Q: A phenylalanine sits among the helices of this binding site, with leucine, valine and isoleucine nearby. It belongs to an anti-sigma factor antagonist from Paenibacillaceae, and the binder is a 77-residue minibinder.

Target: MKQQEKFQLRTETQEGRCLVFLSGELDLESASQLRAAMAPLVELADRELVLNLRDLKYIDSTGIGIFVSVLKARHAKQAPFAVEAIPPGIRKLFDMTGITPFLTKS

Starting binder: GNKARRAALRAEMAENKPIQQRILRAILAYESDDENEPEQQRLMGEYDPLAAIIIGLVRELDAILAEQARRGIPPDQ

Predicted structure:
Amino acid sequence: MKQQEKFQLRTETQEGRCLVFLSGELDLESASQLRAAMAPLVELADRELVLNLRDLKYIDSTGIGIFVSVLKARHAKQAPFAVEAIPPGIRKLFDMTGITPFLTKS
Amino acid sequence: GNKARRAALRAEMAENKPIQQRILRAILAYESDDENEPEQQRLMGEYDPLAAIIIGLVRELDAILAEQARRGIPPDQ
């Protein structure tokens, strides 16, 4: 039986950092799961919020839009936000949609 | 040959990237944290559809290059 790779997330709290590991496929069907998980985390202005995309296999414009919303919320709070371990195929999408400089540390 | 199509796709992506970055900078420069604010909704309404178009262009180009690789065609042809 073939199964589509399900979207999953796992959160890990470290001193000064909140790491969120995303895996599987992020699209319209999984968007509400990500939004619900991120809503309380974006409010934690006393720590860095980091998304790790090492195992993320797919993202579409819905997923990128959620990243923009998180980026905006963190920017308004002057709280650190970054994305790490971006797979090459997803990196290309971030580059071409112009979002990469806003997600990665200078 | 798909050489002309690949060039057109790359040109369209290059043309749209600075537009997307301008929109993102405007979203971040706007200090309101109210997601229902009309200017925030307007800016996201410009960003999201263009991002969808660009992702489609990237995927079409990748599909062309993948077929060329399966056929053994060098990527500069």

How do the two meet?

A: The binder's first helix lies against that phenylalanine, target F102, and reaches target K72, H75 and M96. Its second helix covers target Y58, I64, K92 and L93. All structures and binding effects here come from a model, and none is an experimental result. The starting binder is the baseline until a design improves on it.

Q: What does R25F do in the first helix?

A: Binder R25 rests against target F102. With phenylalanine there, the design is predicted to bind more weakly. The new ring only grazes F102, although binder K17 gains contact with target M96. Arginine's long, flexible chain may reach F102 more easily than a rigid ring can.

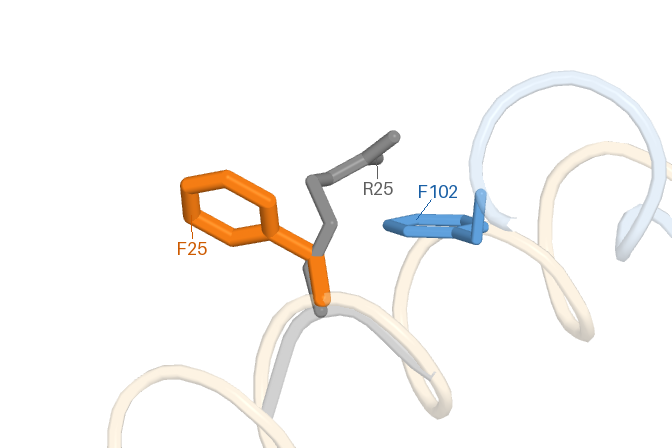
R25F beside target F102, with the old side chain in gray, the new one in orange and target residues in blue. In every panel, a dashed line is a polar contact in that particular model; a bond that most other predictions lack is treated as absent in the text.

Q: And I55V, in the second helix?

A: Binder I55 touches target D60, S61, I64 and L93. Shortening it is predicted to be harmless, but brings no gain, so isoleucine stays. Valine keeps S61 and L93, while binder Q40 gains a hydrogen bond to target K72. The lost contacts may be minor, or the new bond may offset them.

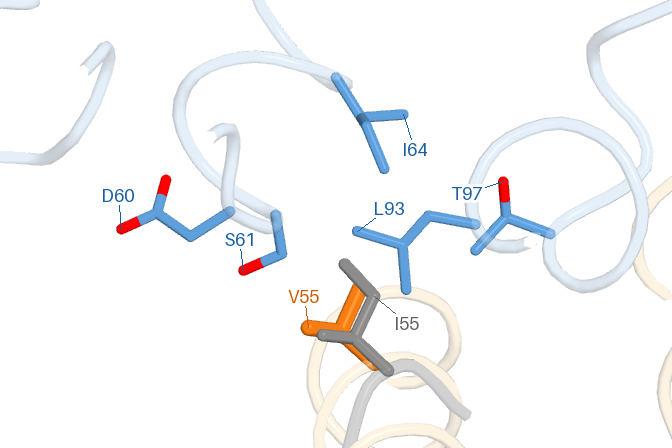
I55V with target D60, S61, I64, L93 and T97.

Q: How does I27E fare?

A: Binder I27, in the first helix, lies against target K72 and hydrogen-bonds to it through the backbone. Predicted affinity decreases sharply. The model cannot place this design reliably, so its contacts are unknown. Glutamate might seem a natural partner for lysine, but isoleucine probably suits the hydrocarbon part of that side chain.

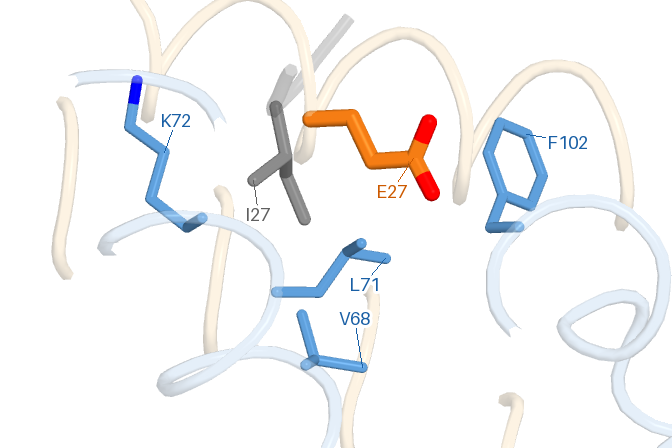
I27E laid onto the baseline's pose, near target V68, L71, K72 and F102.

Q: What about its neighbor, with L28N?

A: Binder L28 nestles among target L71, H75 and F102, and its backbone hydrogen-bonds to H75. The mutation is predicted to be very harmful, and no dependable binding arrangement emerges. Asparagine is close to leucine in size, which suggests that its polar amide is a poor match for this largely nonpolar patch.

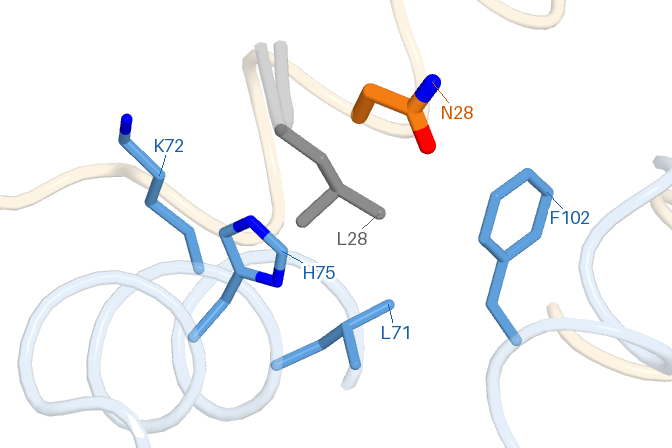
L28N superimposed on the baseline's pose, with target L71, K72, H75 and F102.

Q: What happens with M13E?

A: Binder M13, earlier in the first helix, meets target M96. Glutamate is expected to reduce affinity greatly. It still touches M96, but the surroundings shift: binder L9, K17 and Q21 gain contacts, while binder I55 loses target I64 and binder V58 loses M96. A likely cost is shielding a charge from water against methionine.

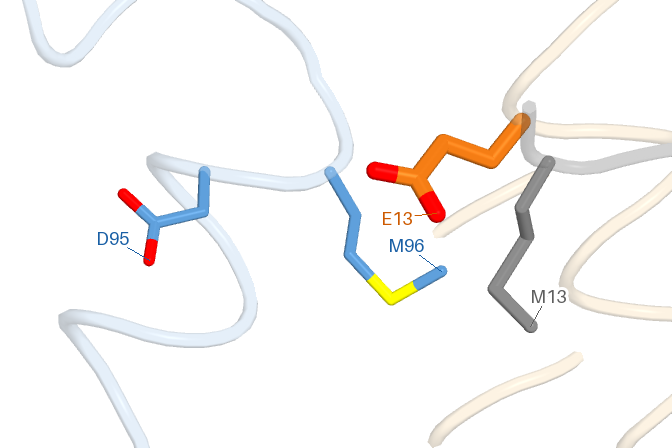
M13E next to target D95 and M96.

Q: What is the prediction for L24N?

A: Binder L24, also in the first helix, fits against target V68, I99 and F102. This design is predicted to bind far more weakly, and its position on the target is uncertain. Those target side chains are all hydrophobic, so an amide would probably give up water without finding new hydrogen-bond partners.

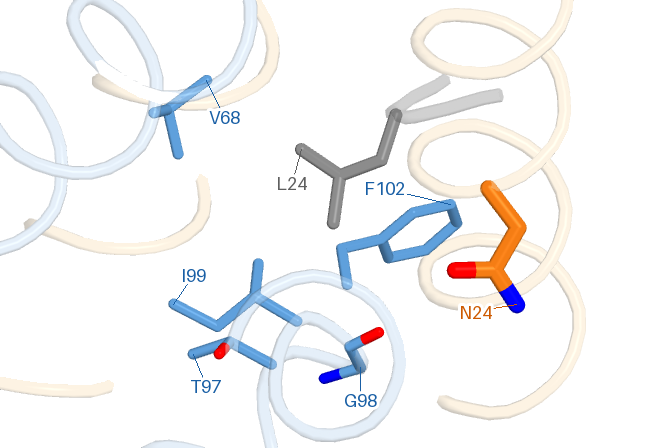
L24N among target V68, T97, G98, I99 and F102.

Q: How does L28W compare with the baseline?

A: It replaces the leucine that touches target L71, H75 and F102, and predicted affinity decreases. Tryptophan keeps those contacts and even adds a hydrogen bond to H75. Elsewhere, binder L24 gains target G98 and binder I55 loses target I64. The larger ring may nudge the binder out of register, though the local contacts do not explain the loss.

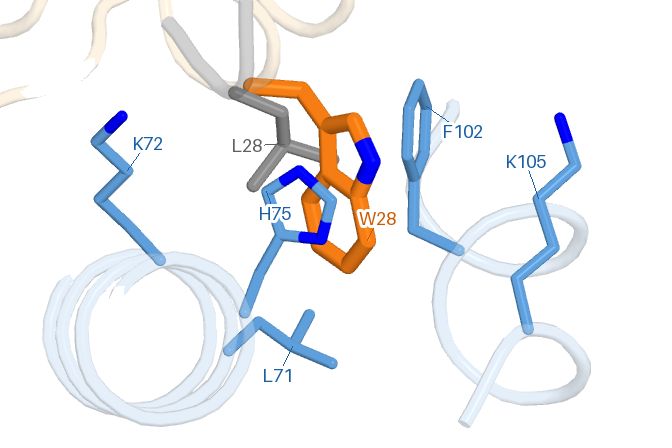
L28W with target L71, K72, H75, F102 and K105.

Q: And the same residue at position 24, L24W?

A: Here the leucine's partners are target V68, I99 and F102. Tryptophan is predicted to be very harmful, leaving no trustworthy model of the complex. Taken with L24N, this suggests that the site selects for size as well as hydrophobicity.

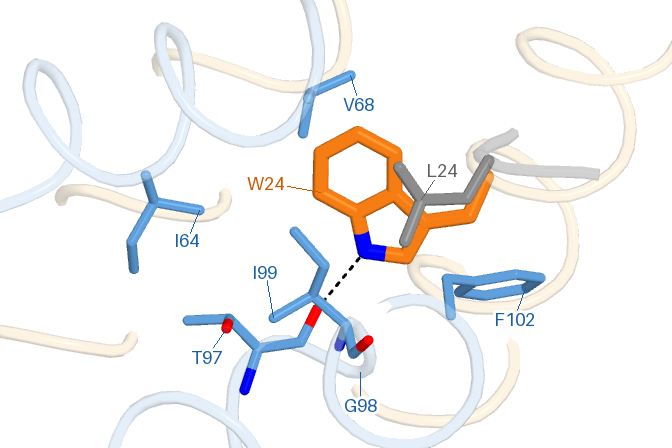
L24W amid target I64, V68, I99 and F102.

Q: What does L28Y do?

A: Tyrosine takes leucine's place against target L71, H75 and F102, and is expected to reduce affinity severely. The binder's placement becomes unreliable. A rigid ring with a polar tip may fit this patch poorly, but it is unclear why tyrosine fares worse than the larger tryptophan.

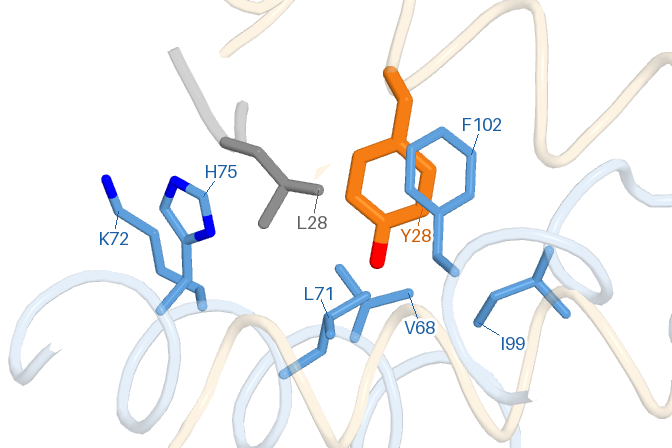
L28Y overlaid on the baseline's pose, near target L71, K72, H75 and F102.

Q: How about Q20R?

A: Binder Q20 leans on target T97 from the first helix. The arginine design is predicted to bind more weakly. It keeps T97 and adds a hydrogen bond to the backbone of target M96, and binder L24 and L28 gain contacts too. However, binder K17 loses its hydrogen bond to target D95, binder Q21 loses target G98, and binder I55 loses target I64. Accommodating the longer, charged chain may cost more than it returns.

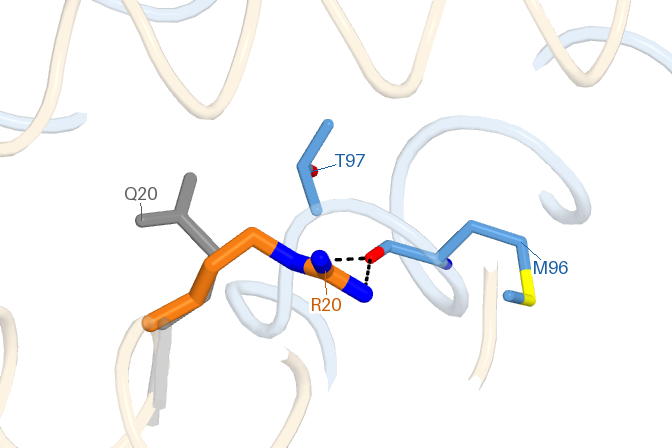
Q20R beside target M96 and T97.

Q: What comes of L24F?

A: Phenylalanine replaces the leucine facing target V68, I99 and F102, and predicted affinity decreases steeply. The model settles on no convincing complex. With an amide and both aromatic replacements disfavored, this spot appears to need leucine's compact, branched, nonpolar shape.

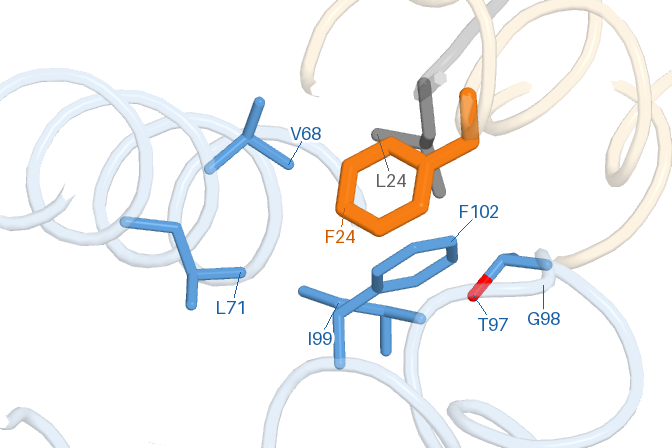
L24F with target V68, L71, I99 and F102.

Q: Turning to the second helix, what does D62Y do?

A: Binder D62 forms a salt bridge with target K92. The mutation is predicted to be very harmful, and the structure is too uncertain to assign contacts. Tyrosine both removes the negative charge and adds bulk, so either could be responsible.

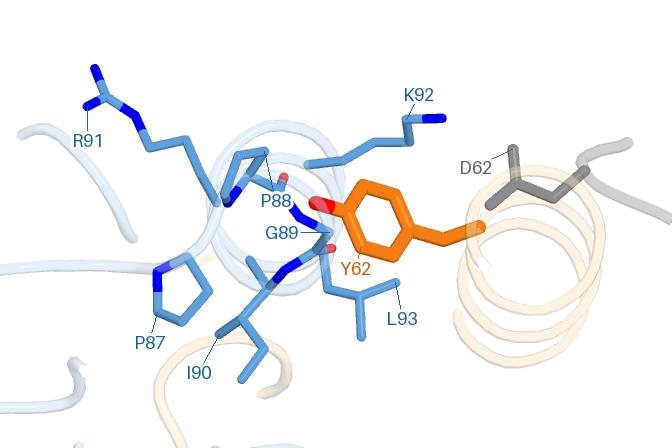
D62Y laid onto the baseline's pose, alongside target residues P87 through L93.

Q: And D62N?

A: Asparagine keeps roughly the shape of the aspartate that pairs with target K92, but is neutral. This design is also predicted to bind far more weakly. N62 makes only glancing contact with K92. Since size hardly changes, the lost charge is the likeliest explanation for both mutations.

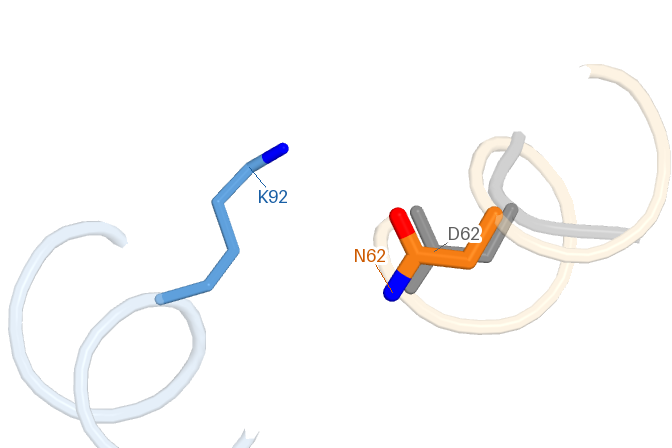
D62N next to target K92.

Q: What happens with Y30L?

A: Binder Y30 lies in the loop after the first helix, where its backbone hydrogen-bonds to target K72. Leucine is expected to enhance affinity, and Y30L joins the baseline. The backbone bond persists, and binder L28 now also touches K72. The benefit may be indirect, with a smaller loop residue letting the end of the helix settle against the target.

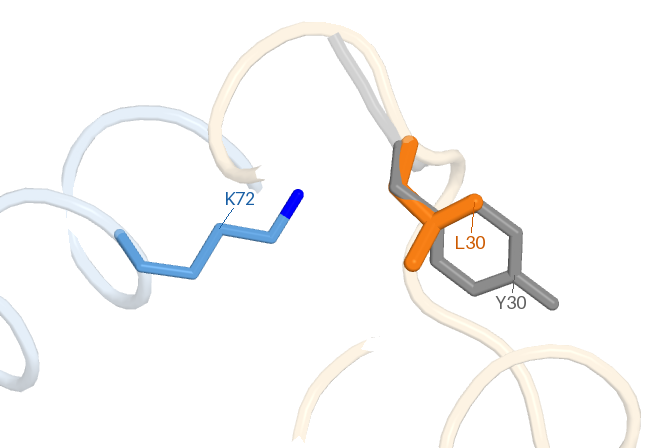
Y30L beside target K72.

Q: On that baseline, how does I54T fare?

A: Binder I54, in the second helix, contacts target M96 and T97. Predicted affinity increases, so the baseline becomes Y30L/I54T. Threonine keeps both contacts, binder A51 and I55 now reach T97, and binder Q20 hydrogen-bonds to the backbone of M96. Binder K17 loses its bond to the backbone of target D95. The smaller side chain plausibly lets its neighbors close in around T97.

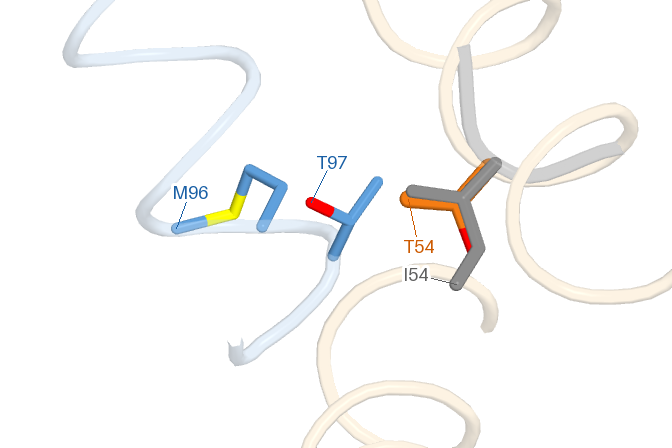
I54T with target M96 and T97.

Q: What about R59V?

A: Binder R59, in the second helix, lies against target Y58 and hydrogen-bonds both to it and to the backbone of target I59. The mutation is predicted to be harmless, with no advantage, so the baseline stands. Valine makes no lasting contact with the target. Arginine's bonds may only just repay the cost of ordering and desolvating it.

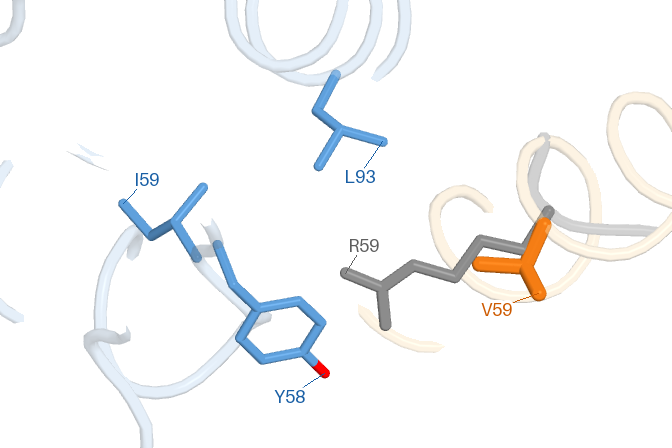
R59V near target Y58, I59 and L93.

Q: And R59W?

A: This replaces the same arginine that engages target Y58 and I59. Predicted affinity is essentially unchanged, and R59 stays. Tryptophan rests on Y58 without the hydrogen bonds. When such different side chains fare alike, the position probably contributes little overall.

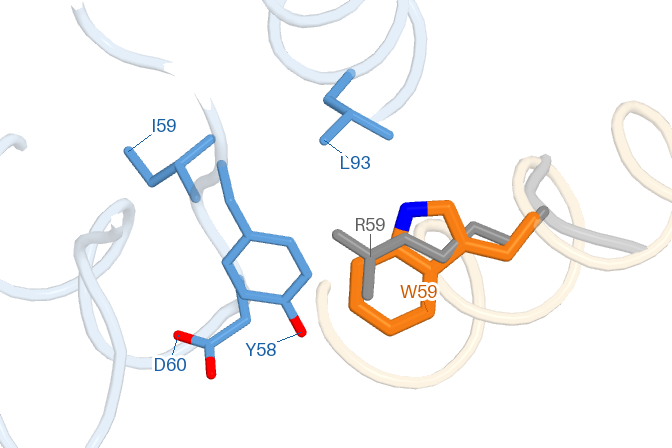
R59W with target Y58, I59, D60 and L93.

Q: What does L28M do?

A: In the current baseline, binder L28 touches target L71, K72, H75 and F102. Methionine is predicted to bind about equally well and is not carried forward. It keeps those partners, while the backbone hydrogen bond moves from H75 to K72 and binder Y47 loses target V68. A flexible, nonpolar chain seems to mimic leucine better than an amide or an aromatic ring does.

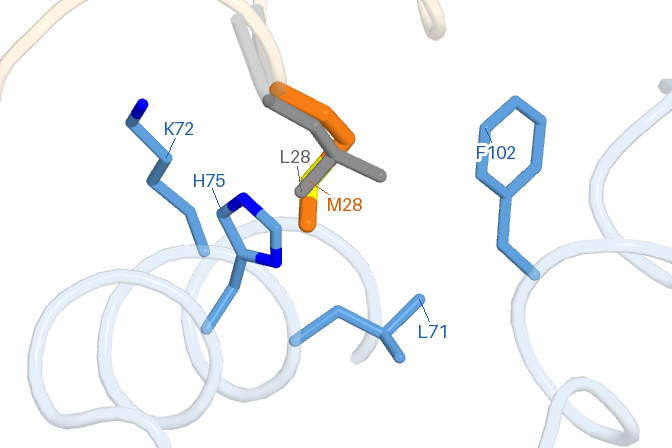
L28M among target L71, K72, H75 and F102.

Q: Which design ranks highest overall?

A: Y30L/I54T, which is predicted to bind far more tightly than the starting binder and has a confidently modelled interface.

Its sequence: GNKARRAALRAEMAENKPIQQRILRAILALESDDENEPEQQRLMGEYDPLAAITIGLVRELDAILAEQARRGIPPDQ

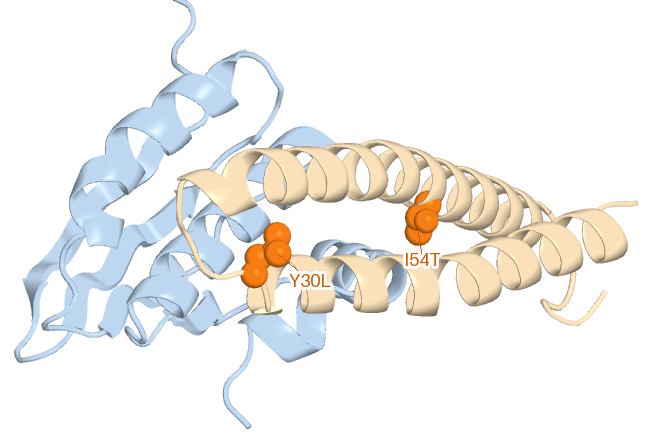
The whole Y30L/I54T complex, with the target in pale blue, the binder in pale orange and the mutated side chains as orange spheres.

Q: What does this target want from a binder?

A: The predictions favor nonpolar side chains of moderate size along the first helix. That means binder L24 against target V68, I99 and F102, leucine or methionine at binder position 28 against target L71, H75 and F102, binder I27 against target K72, and binder M13 against target M96. On the second helix, they favor the negative charge of binder D62 opposite target K92. Smaller residues, leucine at binder position 30 and threonine at 54, appear to help their neighbors reach the target, while position 55 tolerates valine and position 59 accepts quite different side chains.

They argue against glutamate at binder positions 13 and 27, asparagine or aromatic rings at 24 and 28, arginine at 20, phenylalanine at 25, and removing the charge at 62. Overall, they favor a close hydrophobic fit and a well-placed salt bridge over extra bulk, even when the larger side chain adds a hydrogen bond.